# Reading a minibinder interface on a response regulator, one replacement at a time

The target is a response regulator transcription factor from Bradyrhizobium, possibly shown here as just one domain: MRAIFSGEALRSRQGTADDLCGFELHLECNRRGTSVRILVVEDDVLIREFMVEALREEGFDVIHASNGEEALQWCRRKVADVLVTDVKLPGGIDGWQIAERCREHDADLPVIYTTGFSPVQPRPVPGSVLMQKPYHPDEIVSAIRKATEGRSA

The binder is a 70-residue minibinder, and this is the version everything starts from: MALEAFRQLLKRSGRPREVLRFLIANRDDEKVYDRLKRILARRLGMSDPDEARRVVEELIDEFEREEAAD

This is the structural model for those sequences.
């Protein structure tokens, strides 16, 4: 983890290899600092940097993508505990499709969408959150914490 | 000079109005300004926190004048 002592525990896992490996849960974990990892999908460099900064300040591990293709590569690797995605993205792959694809690999993945206006044909995955722009980054943080508290408790 | 550099960064963003609306909605939150200062320092070399705040305030005023004219 890039932070000094900031790694936080492995709360988003579903009790898979971690349970089977008891000790390795504390040692190996595919988590790289033991913090909750957020995949942020946002094509605007400034908005993405604001969100990444806010999430890292709260102790989250953040990976980011600027388009749907990059996001789907991360989804296939199942490395994120939460998906935060803009609905409208360049390149023909939108946030609805990203969430659907990520859920094919992790059916319970928490999803938070950000949108600039009421979507004409919303297709949110079950249990997801839609957040209308402009939002305060603390609202995203609160939604993530709520979604991951149920998974780690 | 710093103002023009930030305008060019906004043009490259592709969504400058969304960025400005975000800044306006959050202009009273020092955390947002602290994050913006760090971003501007990294992207534009701004090291003077007073300059970064002046640039943002001027862009917000400019945007609000344009919205009022609509």
């Amino acid at each position: 983890m890039r932070a000094i002592f900031s790694g936080e525990a492995l709360r988003s896992r579903q009790g898979t290899a971690d349970d089977l490996c008891g000790f390795e849960l504390h040692l190996e974990c595919n988590r790289r600092g033991t913090s909750v990892r957020i995949l942020v999908v946002e094509d605007d460099v400034l908005i993405r940097e604001f969100m990444v900064e806010a999430l890292r300040e709260e102790g989250f591990d953040v990976i980011h993508a600027s388009n749907g293709e990059e996001a789907l590569q991360w989804c296939r690797r199942k490395v994120a505990d939460v998906l935060v995605t803009d609905v409208k993205l360049p390149g023909g792959i939108d946030g609805w499709q990203i969430a659907e694809r990520c859920r094919e690999h992790d059916a319970d993945l928490p999803v938070i969408y950000t949108t600039g206006f009421s979507p004409v044909q919303p297709r949110p995955v079950p249990g997801s959150v839609l957040m209308q722009k402009p939002y305060h980054p603390d609202e995203i943080v609160s939604a993530i914490r709520k979604a991951t508290e149920g998974r780690s408790a | 000079m710093a103002l023009e550099a930030f305008r060019q960064l906004l043009k490259r963003s592709g969504r400058p109005r969304e960025v400005l609306r975000f800044l306006i909605a959050n202009r009273d939150d020092e955390k947002v300004y602290d994050r913006l200062k760090r971003i501007l320092a990294r992207r534009l070399g701004m090291s003077d926190p007073d300059e970064a705040r002046r640039v943002v305030e001027e862009l917000i005023d400019e945007f609000e004048r344009e919205e009022a004219a609509d």

Response regulators are bacterial signalling proteins, typically switched by phosphorylation of an aspartate. The target's surface here has three parts. One is a helix carrying Glu49, Phe50, Glu53, Ala54, Glu57 and Glu58, so it is acidic with a greasy patch. Next to it is an acidic pocket of Glu42, Asp43, Asp44 and Asp86, with Lys133 close by. The third is the stretch Pro134, Tyr135, His136, Pro137 and Asp138.

The starting binder sets Arg35, Arg38, Arg42 and Arg43 against the helix, Arg15 in the acidic pocket, and Ala25, Asn26 and Asp29 near the proline-rich stretch. Every structure and every binding outcome below was computed by a structure prediction model, and none was measured. "The parent" means the best design so far.

## 1. Aspartate 29 to glutamate, with arginine 38 to serine

The variant with both replacements is predicted to associate less readily than the parent, so the parent stays. In the parent, the binder's Asp29 hydrogen-bonds to and packs against the target's His136, while Arg38 forms salt bridges with Glu53 and Glu57. The model can't place either new side chain with confidence. Serine has no charge to offer two glutamates, which probably hurts, but the two changes came together and their shares can't be separated.

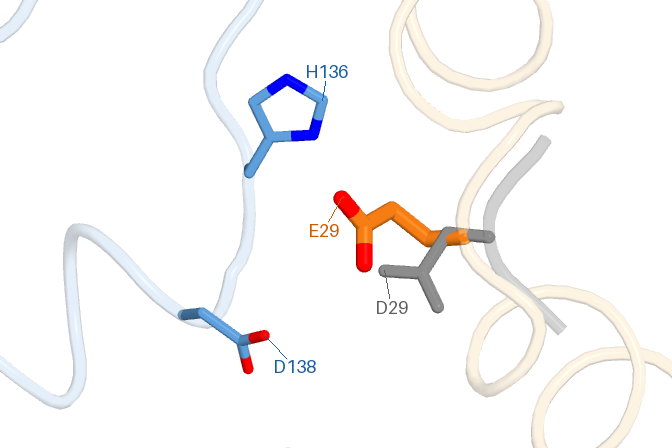
Aspartate 29 to glutamate on the binder, old side chain gray and new one orange, with the target's His136 and Asp138 in blue. Here and below, any dashes link polar atoms that lie close in one sampled model; the discussion ignores those that don't recur across predictions.

## 2. Arginine 15 to proline

I'd call this a loser for binding the target, as far as the prediction goes, and the parent is kept. Arg15 sits in a binder loop, forming salt bridges with the target's Glu42, Asp43 and Asp86 and packing on Asp44, despite having Lys133 nearby. Proline's position isn't predicted with confidence. The likely reason for the drop is simple: an uncharged side chain can't pair with those acids.

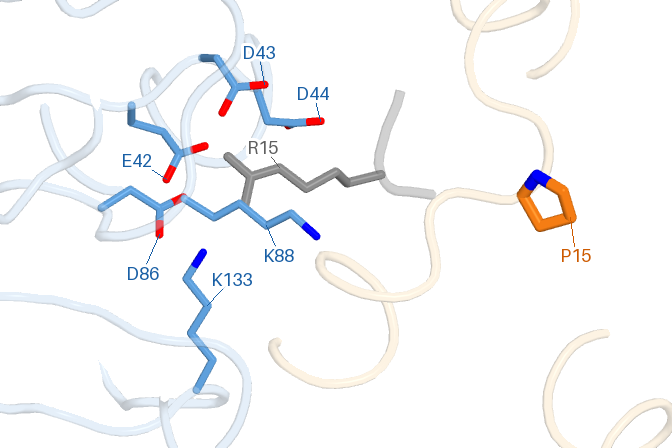
Arginine 15 to proline, laid onto the earlier design's pose, with the target's Glu42, Asp43, Asp44, Asp86, Lys88 and Lys133.

## 3. Arginine 21 to lysine

When this replacement goes into the parent, predicted binding holds about steady, and the parent is not changed. Residue 21, on the binder's second helix, only grazes the target's Pro134, and it does the same as lysine. A few contacts shift elsewhere: Phe6 gains packing on Leu46, while Glu18 and Asp29 lose theirs on Lys133 and His136. Swapping one positive side chain for another at the rim probably matters little.

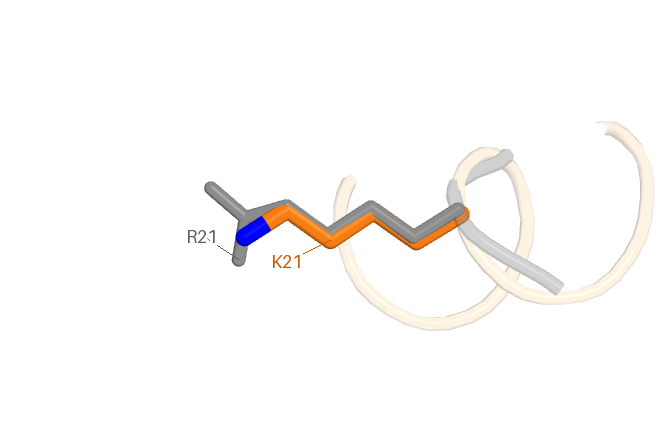
Arginine 21 to lysine, with no target residue close enough to be drawn.

## 4. Arginine 35 to isoleucine

If we introduce this one, what we should see is tighter binding, according to the model, and it becomes the new parent. Arg35 lies on the third helix, packing on the target's Phe50, Glu53, Ala54 and Glu57 and forming a salt bridge with Glu57. Isoleucine gives up that salt bridge but still packs on Phe50, Glu53 and Ala54. A greasy side chain probably suits Phe50 and Ala54 well. Elsewhere, Lys31 gains a salt bridge with Asp138 and Val32 packs on Pro137, though Leu23 and Asn26 lose some packing.

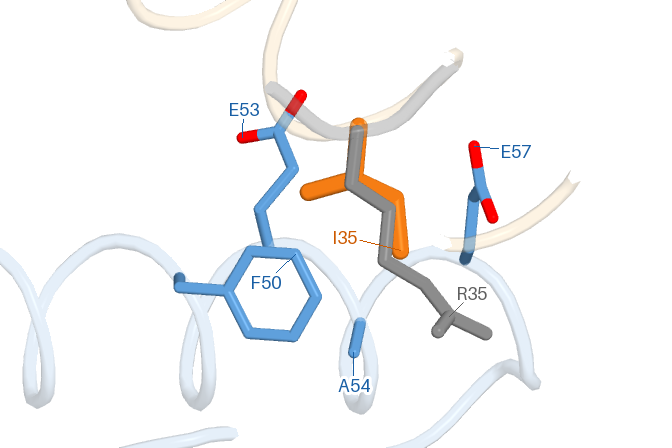
Arginine 35 to isoleucine, the old binder laid onto the new pose, with the target's Phe50, Glu53, Ala54 and Glu57.

## 5. Alanine 25 to leucine, with arginine 38 to tyrosine

Set against the parent, this double variant is predicted to be far inferior, and it is dropped. Ala25 packs on the target's Pro134, and Arg38 bridges Glu53 and Glu57. Neither replacement ends up in a position the model trusts. Tyrosine can't supply arginine's positive charge, and leucine is bulkier than alanine, so either could be to blame. This design doesn't tell us which.

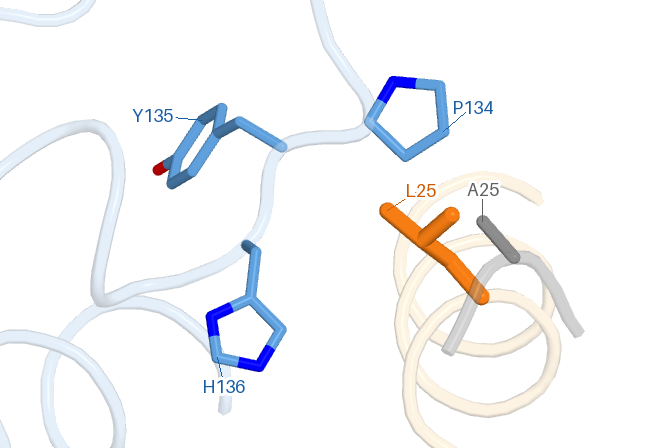
Alanine 25 to leucine, with the target's Pro134, Tyr135 and His136.

## 6. Lysine 31 to arginine

The arginine variant is expected to associate less readily than the parent, which therefore stands. Lys31 begins the contacts of the third helix, with salt bridges to the target's Glu58 and Asp138 and packing on Asp138. Arginine keeps only the salt bridge with Asp138. The charge is the same, so the larger head group may simply fit this spot less well. Asp29 also loses its packing on His136, while Phe6 gains some on Leu46.

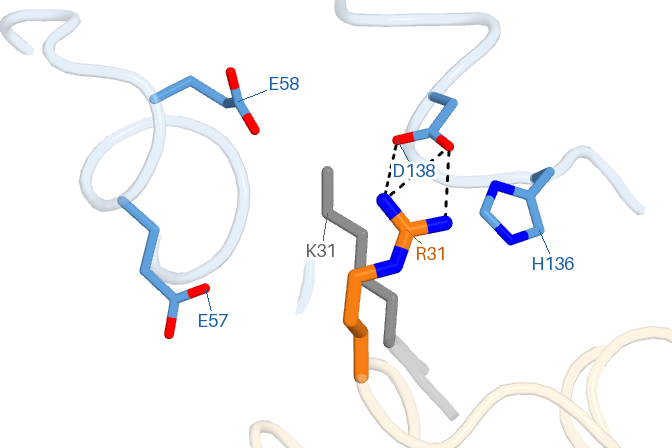
Lysine 31 to arginine, with the target's Glu57, Glu58, His136 and Asp138.

## 7. Isoleucine 39 to valine

I'd call this neutral for binding the target, going by the prediction, and the parent keeps its isoleucine. Ile39 packs on the target's Glu49 and Phe50. Valine packs on Glu49 and Glu53 instead, and its neighbor Arg38 gains packing on Glu53, while Glu18 loses packing on Ile47. Both side chains are greasy and differ only slightly in size, which probably explains the small effect.

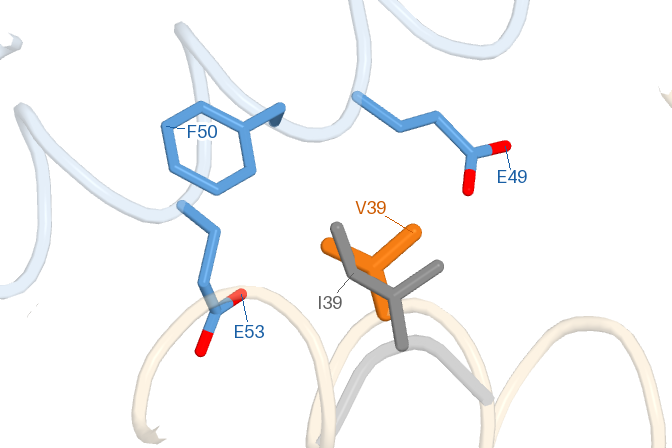
Isoleucine 39 to valine, with the target's Glu49, Phe50 and Glu53.

## 8. Serine 13 to alanine

When this replacement is introduced into the parent, predicted binding improves, and alanine is carried forward. Ser13 ends the first helix, with a hydrogen bond to the target's Asp44 and packing on Leu46. Alanine loses the bond to Asp44 but packs on Val45 and Leu46, and the two backbones now hydrogen-bond at Val45. A small nonpolar side chain probably sits more comfortably against those two greasy residues.

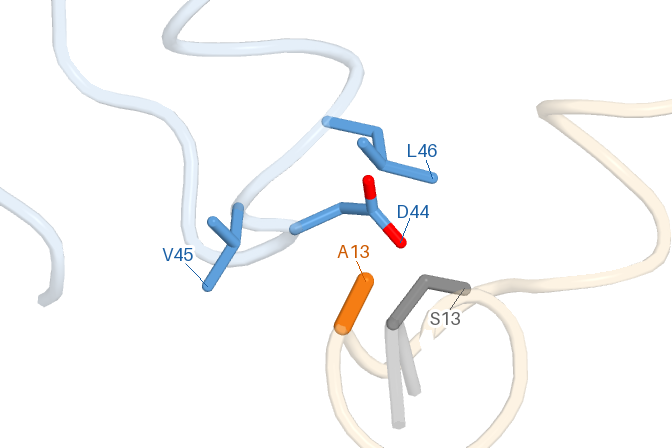
Serine 13 to alanine, with the target's Asp44, Val45 and Leu46.

## 9. Isoleucine 39 to valine, in the newer parent

If we introduce this replacement again, now beside Ala13, what we should see is roughly steady binding, by the model's estimate. The parent is unchanged. Valine still packs on the target's Glu49 but not on Phe50. Ala13 loses its contacts with Val45 and Leu46, while Phe6, Arg15 and Arg38 pick up packing on Leu46, Ile47 and Glu53. Those gains may offset the losses, though the contacts alone don't settle it.

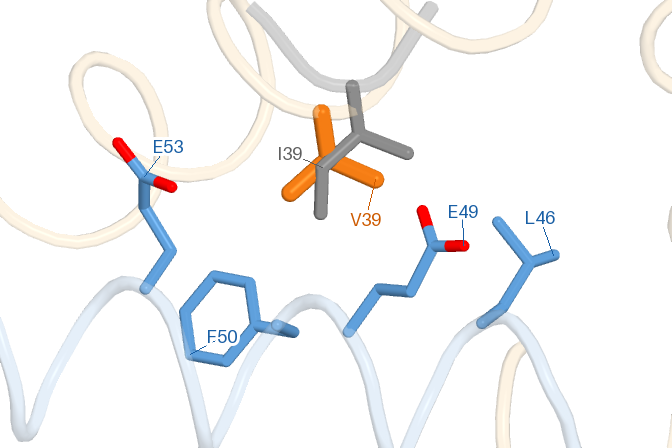
Isoleucine 39 to valine in the newer parent, with the target's Leu46, Glu49, Phe50 and Glu53.

## 10. Leucine 10 to proline, with arginine 21 to lysine

This pair is set against the parent and predicted to be far inferior, so neither change is kept. Leu10, on the first helix, packs on the target's Leu46, whereas proline only brushes Val45. Nearby, Ala13 loses its backbone hydrogen bond with Val45 and Gly14 loses its own to Asp44. Lysine 21 alone was about neutral in an earlier parent, so suspicion falls on proline, which generally fits poorly within a helix.

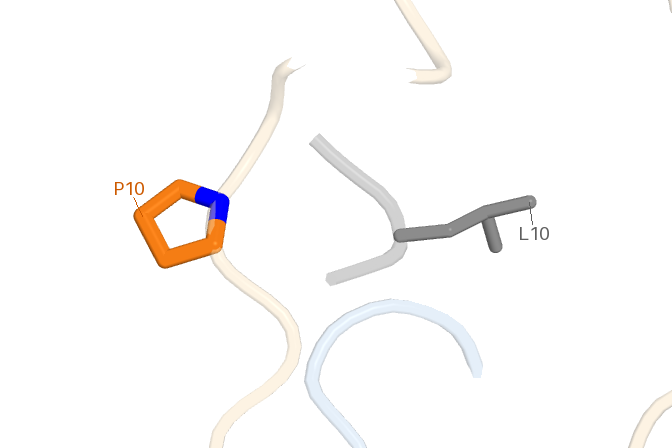
Leucine 10 to proline, the old binder laid onto the new pose, with no target residue close enough to be drawn.

## 11. Alanine 25 to serine

The serine variant is predicted to associate about as readily as the parent, and alanine stays. Both side chains pack on the target's Pro134. The only other listed change is that Phe22 loses packing on Pro137. Serine is nearly as small as alanine, so the spot probably tolerates the added polarity.

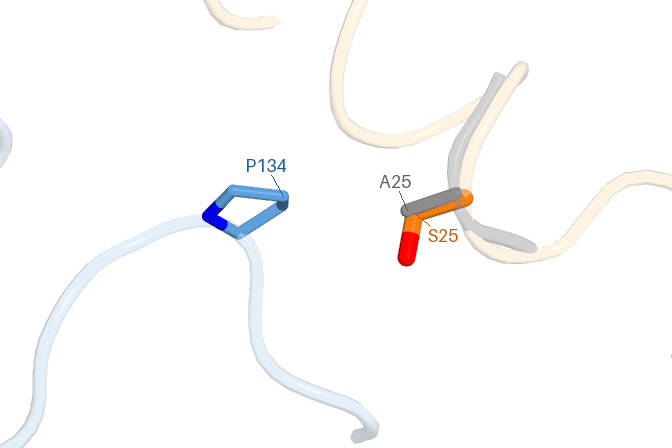
Alanine 25 to serine, with the target's Pro134.

## 12. Leucine 10 to valine, with asparagine 26 to phenylalanine

I'd call this pair a winner for binding the target, in the model's view, and both changes go into the new parent. Valine 10 packs on the target's Leu46 just as leucine did. Asn26 barely reaches Tyr135 and His136, while phenylalanine packs on Pro134, Tyr135 and His136. A large aromatic side chain probably suits that surface, but the pair was never split, so the credit isn't proven.

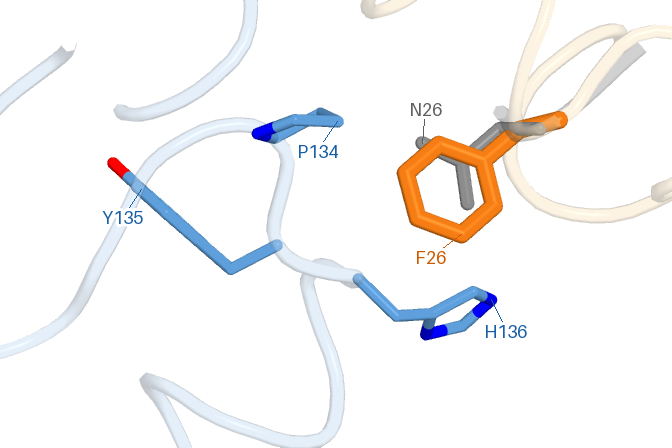
Asparagine 26 to phenylalanine, with the target's Pro134, Tyr135 and His136.

## 13. Isoleucine 39 to glutamate, with arginine 43 to tyrosine

When these two go into the parent, predicted binding declines sharply, and the parent survives. Ile39 packs on the target's Glu49 and Phe50, and Arg43 forms a salt bridge with Glu49. The model is unsure where both new side chains go. Together they add a negative charge and remove a positive one beside an acidic helix, a likely source of repulsion, though the two effects aren't separated.

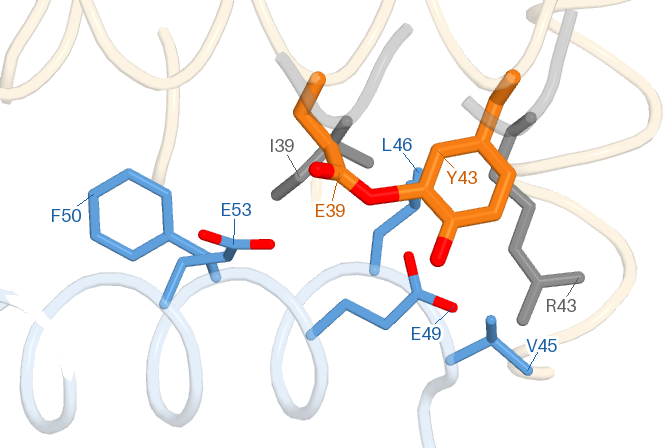
Isoleucine 39 to glutamate and arginine 43 to tyrosine, laid onto the earlier design's pose, with the target's Val45, Leu46, Glu49, Phe50 and Glu53.

## 14. Arginine 43 to histidine

If we introduce histidine here, what we should see is about the same binding, says the model, and arginine remains. Arg43's salt bridge with the target's Glu49 gives way to a hydrogen bond and packing on that same residue. Histidine is still polar enough to engage the glutamate, which probably makes up for the lost salt bridge.

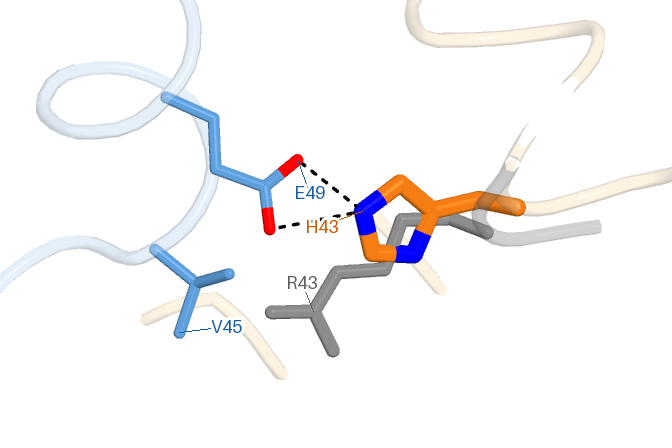
Arginine 43 to histidine, with the target's Val45 and Glu49.

## 15. Glutamate 18 to tryptophan, with aspartate 29 to asparagine

Tested against the parent, this pair is predicted to be far inferior, and it is discarded. Glu18 forms a salt bridge with the target's Lys133, despite sitting near the like-charged Asp86, and Asp29 hydrogen-bonds to and packs on His136. Neither new side chain is placed with confidence. Both replacements remove a negative charge, and tryptophan in particular can't pair with Lys133. The blame can't be divided further.

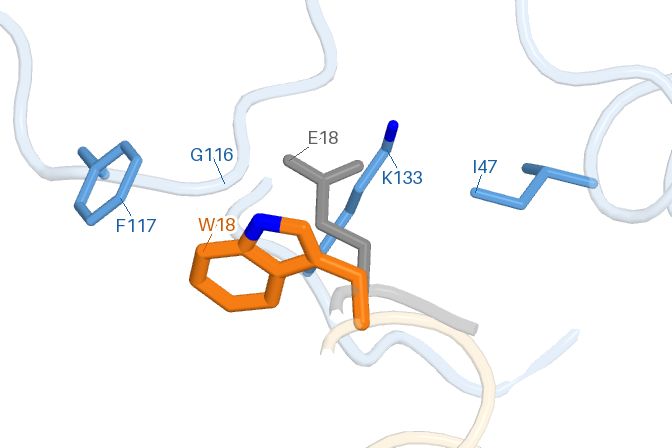
Glutamate 18 to tryptophan, with the target's Ile47, Gly116, Phe117 and Lys133.

## 16. Valine 19 to threonine, with tyrosine 33 to phenylalanine

This variant is predicted to associate more readily than the parent, and both changes are adopted. The contacts don't explain why. Val19 packs on the target's Leu46 and Ile47, while threonine only skims Asp44, Leu46 and Ile47. Residue 33 has no steady contact with the target either way, and Val10 loses its packing on Leu46. Any benefit may lie within the binder itself, but that is a guess.

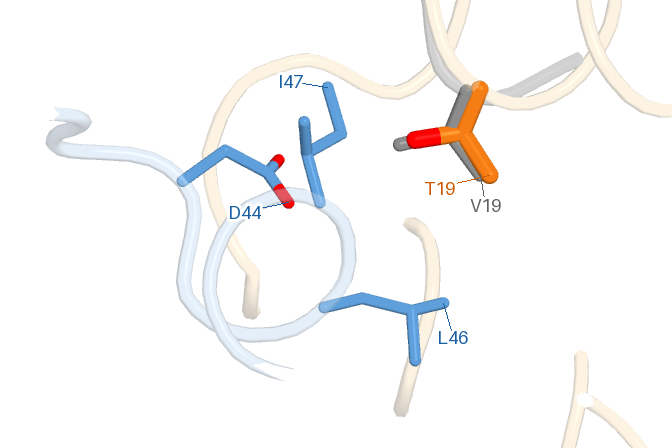
Valine 19 to threonine, with the target's Asp44, Leu46 and Ile47.

## The final design

The last design is the best of the series, and it is predicted to bind far better than the starting one. It carries valine 10, alanine 13, threonine 19, phenylalanine 26, isoleucine 35 and phenylalanine 33: MALEAFRQLVKRAGRPRETLRFLIAFRDDEKVFDILKRILARRLGMSDPDEARRVVEELIDEFEREEAAD

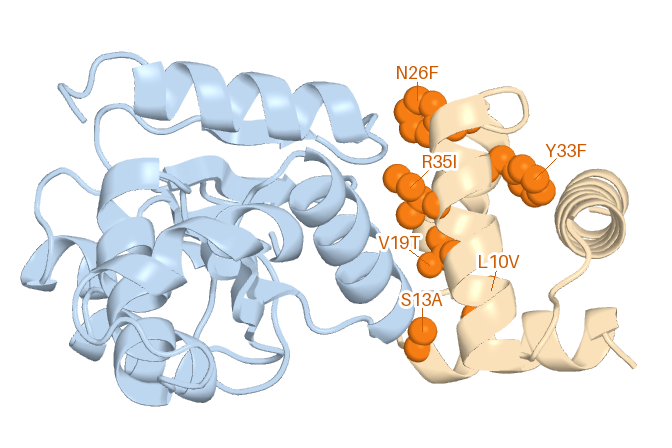
The whole final complex, target pale blue and binder pale orange, with the side chains that differ from the start as orange spheres.

## What this target wants from a binder

Against the acidic helix, the predictions favor positive charge at the edges and grease in the middle. Arg38, Arg42 and Arg43 pair with Glu49, Glu53 and Glu57. Histidine does about as well at 43, and both designs that lost Arg38 fell, though each carried a second change. Position 35 prefers isoleucine to arginine, so more charge isn't always better. Position 39 accepts isoleucine or valine; glutamate there belonged to a pair that did badly.

In the acidic pocket, keep Arg15, which in the final design bridges Asp43 and Asp86. Beside it, a small nonpolar alanine at 13 is favored over serine. Avoid proline at 15, and probably at 10 too.

Near the proline-rich stretch, keep position 25 small: alanine and serine are about equal, and leucine appeared only in a failed pair. Phenylalanine at 26 looks promising against Pro134, Tyr135 and His136, with the caveat that it arrived alongside valine 10. Lysine is preferred to arginine at 31, where it reaches Glu58 and Asp138. Glu18 and Asp29, facing Lys133 and His136, are best left alone, since the designs that changed them fared worse, though never with one change at a time.